A tyrosine in a loop is the odd one out at this site, which is otherwise a largely helical surface mixing lysines and other polar side chains with hydrophobic ones. The target is a DUF5615 domain-containing protein from a Candidatus Lokiarchaeota archaeon, possibly just one domain of it, and the binder is an antibody Fv.

Target sequence: MKFLLDENVPLSIKEIINKLGYETITLKDENKLGIKNGEVAELSIKKNAIIITLDSDFLSIKKELLERCKIIYIKLHPRDPKIIASIVQKYLDNAVNKLNNPGKIILSENEIRFESP

Starting Fv: VH: EVQLQESGPSLVKPSQTLSLTCSVTGDSVSSDAWSWIRKFPGNKLEYMGYINDDGRARYHPSLKSRISITRDTSKNQYYLQLNSVTTEDTATYYCASFILDVWGAGTTVTVSS VL: DIVLTQSPATLSVTPGDSVSLSCRASQSVDFLLHWYQQKSHESPRLLIKYADTRASGIPSRFSGSGSGTDFTLSINSVETEDFGMYFCQQAIVPSSTFGGGTKLEIK

Backbone model:
Amino acid sequence: MKFLLDENVPLSIKEIINKLGYETITLKDENKLGIKNGEVAELSIKKNAIIITLDSDFLSIKKELLERCKIIYIKLHPRDPKIIASIVQKYLDNAVNKLNNPGKIILSENEIRFESP
Amino acid sequence: EVQLQESGPSLVKPSQTLSLTCSVTGDSVSSDAWSWIRKFPGNKLEYMGYINDDGRARYHPSLKSRISITRDTSKNQYYLQLNSVTTEDTATYYCASFILDVWGAGTTVTVSS
Amino acid sequence: DIVLTQSPATLSVTPGDSVSLSCRASQSVDFLLHWYQQKSHESPRLLIKYADTRASGIPSRFSGSGSGTDFTLSINSVETEDFGMYFCQQAIVPSSTFGGGTKLEIK
């Protein structure tokens, strides 16, 4: 299983995901820094990757793209890297298991919520 | 207040399976992830693995071929099984919360013929 | 495995002294390092999480610092109840590892 990491995801989170046995793709590695959320969605579909994002605006992309994407949105304010690390270590496996098909997972400090398209 | 208590045999023969129970009170075993750690003679700690809130377990790579962590949500317990033990598995075994902020009292297991 | 090297192995001090304990990682663990105290016949006790954040109920004389590969636990004005073993842990599970420990003992 592969993850496409939004440019705002801390590097320590990438390392946690890799140690859990998952592959990661960054926009930097794809030479695509600064592309818009719709283009990130298209890349995730092309790469068959789950998107991890801290950006709620990602949920406002075109419906046709949302219906084809697998998205993990980390809903956290303020965006403390220590809390993000805890959320990912605790919930990522559960989130992957729920995203066999397109849909979105909303992770918060105390909750995991799945939403089908 | 979350409390953890280990139980099981204090003596296991080589080549047998070591089986331990952690009883959880003050929280549901399905509401968090839970860890096993052991301490060898000579004050060496080893992280063994954990069981997630959905019942999936992950193991330290050094133990992956011999270890199993499971749970029973109706008893509010989780379990450690370590197969094919040797004298090198003699240790004090601890259950603990995922971030290791709550620990059981520990149970000493000696592997000897 | 990420190897954690703690130094010194033993620290002999008088109550009231201030001390620093070192933990060095073989590769970067960013902020994902925890510190524990273990007294004789007791379970380990979490002191510092994520390099610098005191756990609940831990006295302010304990503090942590560092990131990446070099980490320090500081104890200002050691008290008699502080003697015992101190361990660091890199917290990337399931391949998490502990340091070999520092024994803090009375001079």

The structures and binding outcomes here are all predictions, with no measured affinities behind them. Numbering is sequential along each chain, not Kabat. Binder residues carry VH or VL, and bare residues belong to the target. Each mutant is built on and compared with the running best, initially the starting Fv.

The first mutant combines VH D32N in CDR-H1, VH D53G in CDR-H2 and VL Y50S in CDR-L2. The old residues respectively form a salt bridge with K90, graze K90, Y91 and N94, and rest against K82. Computed binding drops sharply, and no reliable pose emerges. Giving up a charge pair and an aromatic ring together may be too much.

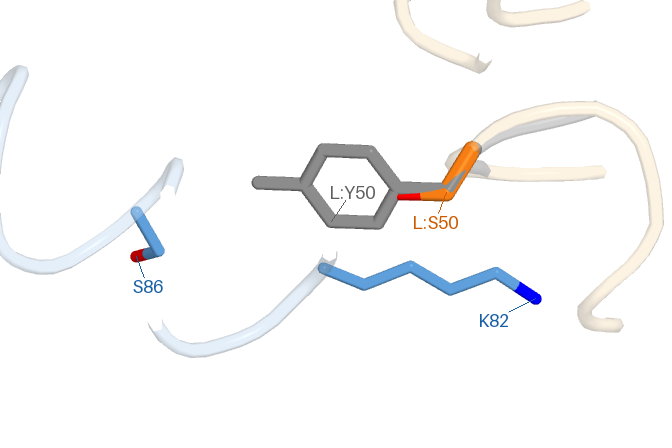
VL Y50S overlaid on the earlier pose near K82 and S86, with the old side chain gray, the new one orange and target residues blue. Dashes in these pictures mark polar contacts in a single prediction; some don't hold up in repeat predictions, and the text doesn't count them.

Next come VH R58G and VL F31L. The CDR-H2 arginine pairs with D93 and hydrogen-bonds to Y22 and the L20 backbone, while the CDR-L1 phenylalanine covers S12, P81, K82 and A85. The pair is computed to be very unfavorable, with no dependable placement. Glycine can replace none of the arginine's side-chain interactions, a plausible cause.

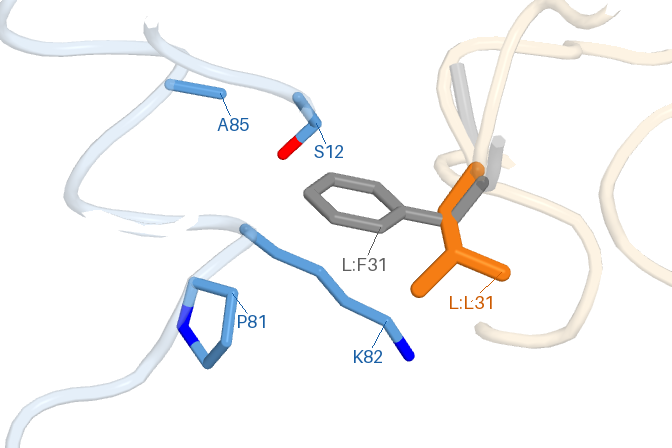
VL F31L overlaid on the earlier pose, with S12, P81, K82 and A85.

VL Y50H and VL T53Q both change CDR-L2 around K82, which the tyrosine leans on and the threonine hydrogen-bonds to. Computed binding goes down. The histidine keeps the packing and adds a backbone hydrogen bond, but the glutamine merely touches K82. The smaller ring or the lost threonine bond could be responsible.

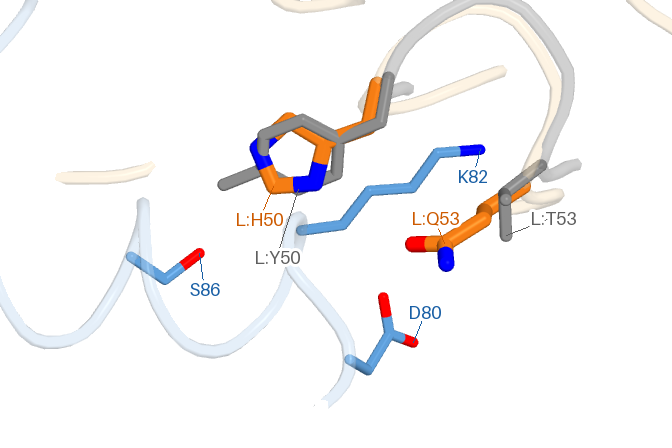
VL Y50H and VL T53Q beside D80, K82 and S86.

VL S28I replaces a CDR-L1 serine that brushes E15, and VL A91D replaces a CDR-L3 alanine with a backbone hydrogen bond to Q89. This mutant is computed to be unfavorable. The isoleucine finds no lasting partner and the aspartate hardly reaches Q89, so a carboxylate may disturb the loop's approach.

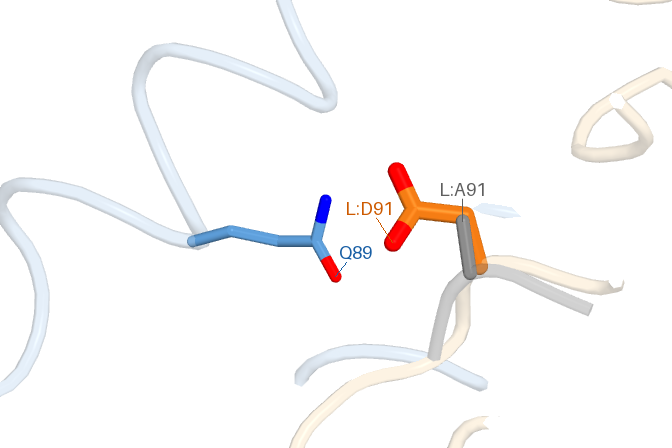
VL A91D next to Q89.

VH R58K changes the arginine linking L20, Y22 and D93, and VH F98V changes the CDR-H3 ring lying against Q89 and K90. Computed binding falls steeply, and the pose becomes uncertain. Lysine keeps the charge but lacks arginine's spread of hydrogen-bond donors, and valine has less reach than phenylalanine. Either could matter.

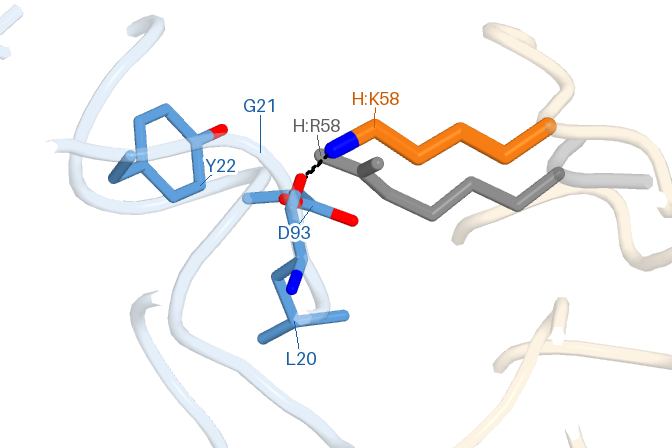
VH R58K with L20, G21, Y22 and D93.

VL L32Y enlarges a CDR-L1 leucine that sits on I16, while VL A91T branches the alanine whose backbone bonds to Q89. The result is computed to be strongly unfavorable. There is no trustworthy pose to inspect, so crowding is only a guess.

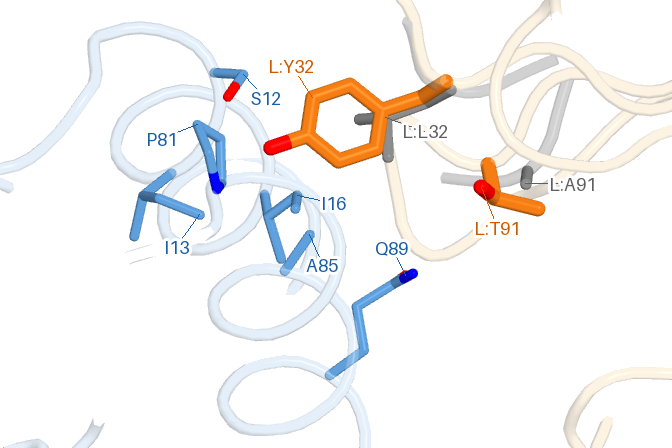
VL L32Y and VL A91T overlaid on the earlier pose, with S12, I13, I16, P81, A85 and Q89.

VH F98T takes the ring off Q89 and K90, and VL V93L alters another CDR-L3 residue with a backbone hydrogen bond to Q89. Computed binding goes down a long way, leaving no convincing pose. As with valine, a short side chain at VH 98 probably cannot cover the same surface, though the leucine may contribute.

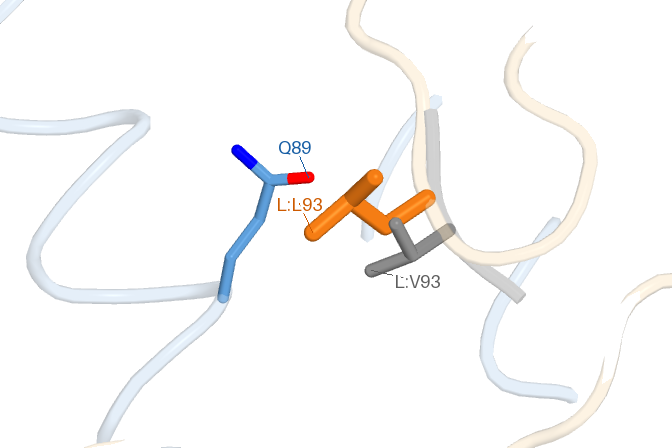
VL V93L beside Q89.

VH L100G changes a CDR-H3 residue with no stable target contact, and VL D30L changes a CDR-L1 aspartate that hydrogen-bonds to S12. Computed binding goes up, making this the running best. The new leucine lies against E15, I16 and K19, plausibly suiting that partly hydrophobic helix face better than an acid. The glycine still makes no steady contact. Meanwhile VH N52 and VH D53 gain hydrogen bonds to the K90 backbone and N94 respectively, and VH R58 lets go of L20 and Y22.

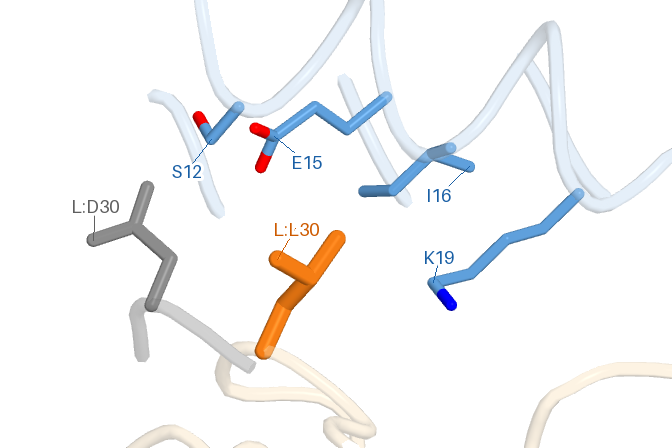
VL D30L among S12, E15, I16 and K19.

VH D32P removes the salt bridge to K90, and VH D54L replaces a CDR-H2 aspartate resting on N94. The combination is computed to be favorable, and both mutations join the running best. The proline has no steady contact, but the leucine spreads over Y91, N94 and I112, and VH N52 and VH D53 now hydrogen-bond to N94 and Y91 respectively. Added nonpolar packing probably helps, and the salt bridge appears dispensable here.

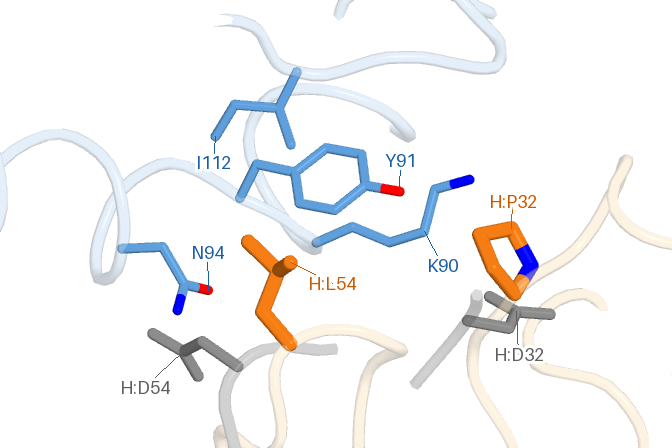
VH D54L and VH D32P with K90, Y91, N94 and I112.

VL F31E, VL L32I and VL T53D arrive together. The phenylalanine spans S12, P81, K82 and A85, the leucine touches I16, and the threonine bonds to K82. Computed binding takes a large fall. The isoleucine keeps I16, but the glutamate touches only K82 and the aspartate disengages. Adding acids near a lysine yields no new salt bridge here, and likely costs packing.

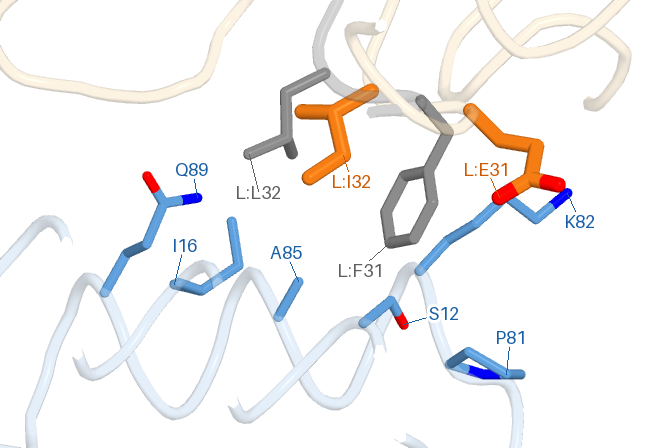
VL F31E and VL L32I with S12, I16, P81, K82, A85 and Q89.

VL F31E, again removing the ring from the patch around P81, is now paired with VH S28P at a CDR-H1 position with no steady contact. Down goes computed binding. The proline stays clear of the target. The glutamate does form a salt bridge with K82, but it sits near the like-charged D80, and VL D52 and VL T53 lose their bonds to K82. It may simply be competing for the lysine.

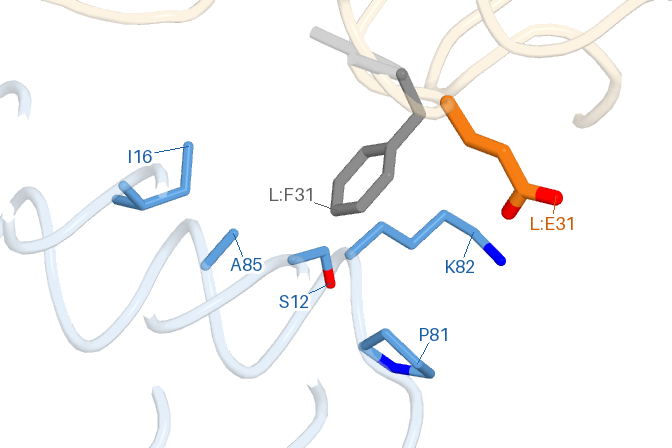
VL F31E with S12, I16, P81, K82 and A85.

VL Y50D swaps the ring on K82 for an acid, and VL V93T adds a hydroxyl where valine packs on Q89 and bonds to it through the backbone. These are computed to be unfavorable. Each new residue gains a hydrogen bond, the aspartate to K82 and the threonine to Q89. Those bonds perhaps fail to repay the lost nonpolar surface.

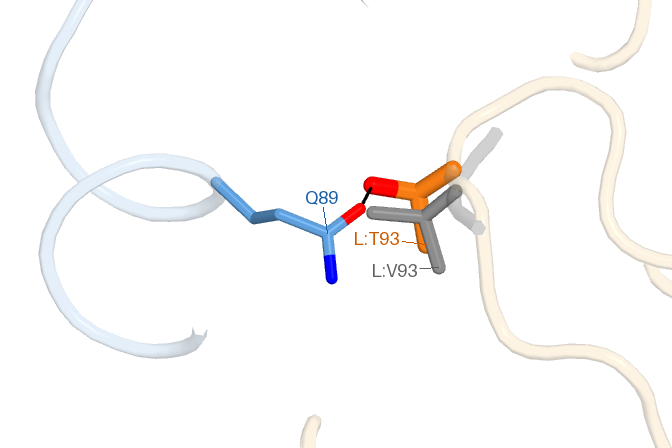
VL V93T against Q89.

VL S28D replaces a serine that now has a backbone hydrogen bond to K19, and VL L30N replaces the leucine on E15 and I16. Computed binding declines. The asparagine touches S12 and bonds to E15 but leaves I16, while the aspartate lands close to E15. Charge repulsion and lost hydrophobic contact are both plausible costs.

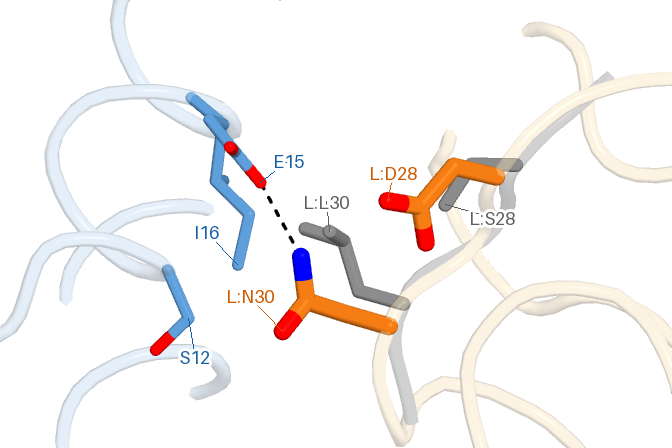
VL L30N and VL S28D near S12, E15 and I16.

VL L32I alters the leucine on I16, while VL A91D and VL V93I alter the residues with backbone bonds to Q89. The mutant is computed to be unfavorable. All those contacts survive, so they do not explain the loss.

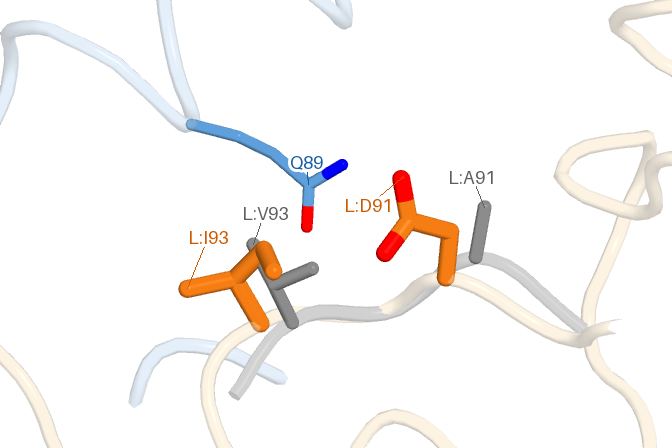
VL V93I and VL A91D around Q89.

VH S30K changes a CDR-H1 serine that skims N110, and VH A33G and VH F98S shrink side chains that press on K90. Computed binding plunges. None of the new residues holds a steady contact, although VH P32 now meets K90. Uncovering that lysine's hydrocarbon stem is the likely problem, consistent with the other VH 98 mutants.

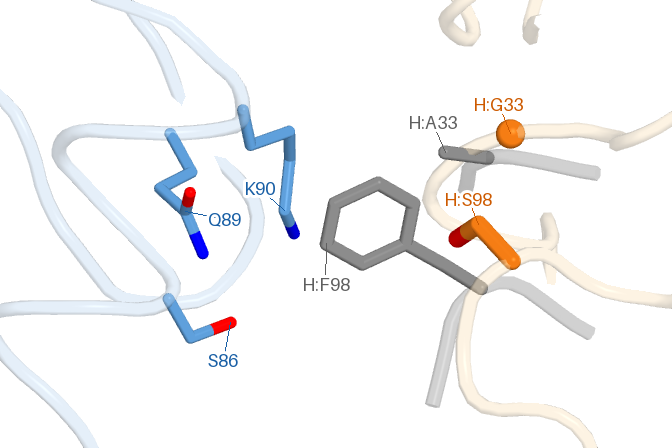
VH F98S and VH A33G with S86, Q89 and K90.

VH S31E changes a CDR-H1 serine with no steady contact, VH I99M a CDR-H3 isoleucine just grazing S86, and VL F31E the ring on S12, P81, K82 and A85. Computed binding rises, and all three enter the running best. The pose shifts: the methionine reaches K90, VH N52 bonds to D93, and VH D53 bonds to N94. VL E31 touches K82, while VH E31 remains free. Since VL F31E also appears in two losing mutants, the methionine and the new pose are likelier explanations, though nothing isolates them.

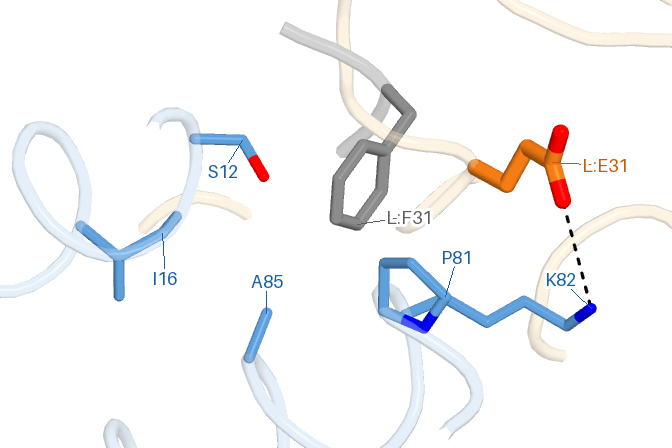
VL F31E shown against S12, I16, P81, K82 and A85.

VL L30N and VL L32F replace leucines that now rest on S12 and I16, and on A85, respectively. This is computed to be unfavorable. The phenylalanine spreads across S12, I16, K82 and A85, but the asparagine only grazes S12, and VL Y50 and VL V93 lose their packing on I83 and Q89. The ring may gain its contacts at its neighbors' expense.

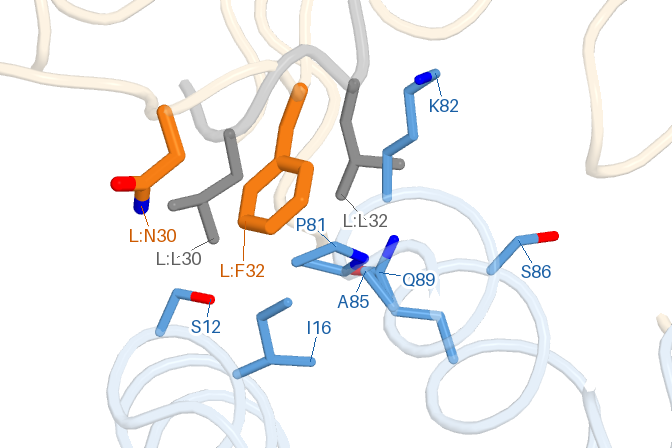
VL L32F and VL L30N with S12, I16, P81, K82, A85, S86 and Q89.

VL Y50N removes a tyrosine now covering K82, I83 and S86 and hydrogen-bonding to S86, and VL I92A trims a CDR-L3 isoleucine on I16 and K19. Computed binding goes down heavily, with no reliable pose. Stripping packing from two helices at once is the probable reason.

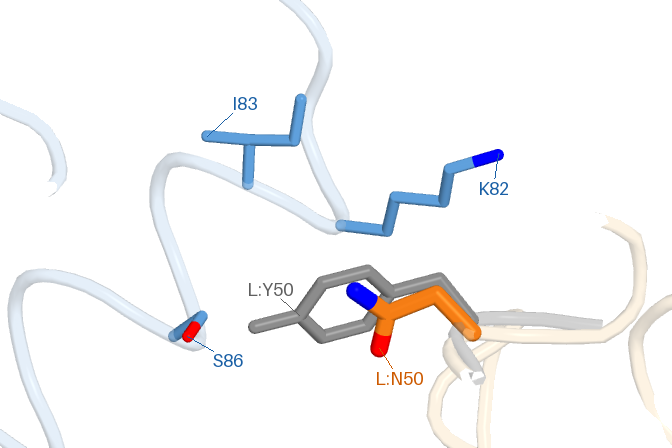
VL Y50N near K82, I83 and S86.

The overall best carries VH S31E, D32P, D54L, I99M and L100G, plus VL D30L and F31E. Its computed binding is far above the start's, and its interface is predicted with confidence.

Final Fv: VH: EVQLQESGPSLVKPSQTLSLTCSVTGDSVSEPAWSWIRKFPGNKLEYMGYINDLGRARYHPSLKSRISITRDTSKNQYYLQLNSVTTEDTATYYCASFMGDVWGAGTTVTVSS VL: DIVLTQSPATLSVTPGDSVSLSCRASQSVLELLHWYQQKSHESPRLLIKYADTRASGIPSRFSGSGSGTDFTLSINSVETEDFGMYFCQQAIVPSSTFGGGTKLEIK

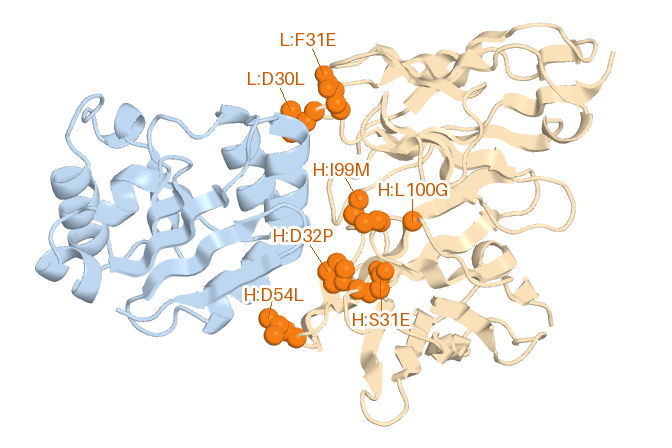
The whole final complex, target pale blue and binder pale orange, with side chains that differ from the start as orange spheres.

So what does this target want? Mutations always come in groups, so single-position preferences are inferences. The predictions favor generous packing against its lysines: an aromatic at VH 98 and methionine at VH 99 on K90, and tyrosine at VL 50 on K82, with VL D52 supplying the salt bridge. They favor aliphatic side chains at VL 30 and VL 92 over I16, and leucine at VH 54 beside N94.

The favored polar anchors are VH R56 and VH R58, which pair with D93 and reach Y22 and the L20 backbone respectively, supported by VH N52 and VH D53. Alanine at VL 91 and valine at VL 93 hold the backbone bonds to Q89. The predictions argue against shrinking VH F98 or VL Y50, replacing VH R58, making VL 30 polar, putting an acid at VL 91 or beside E15, and assuming that another acid near K82 will help by itself.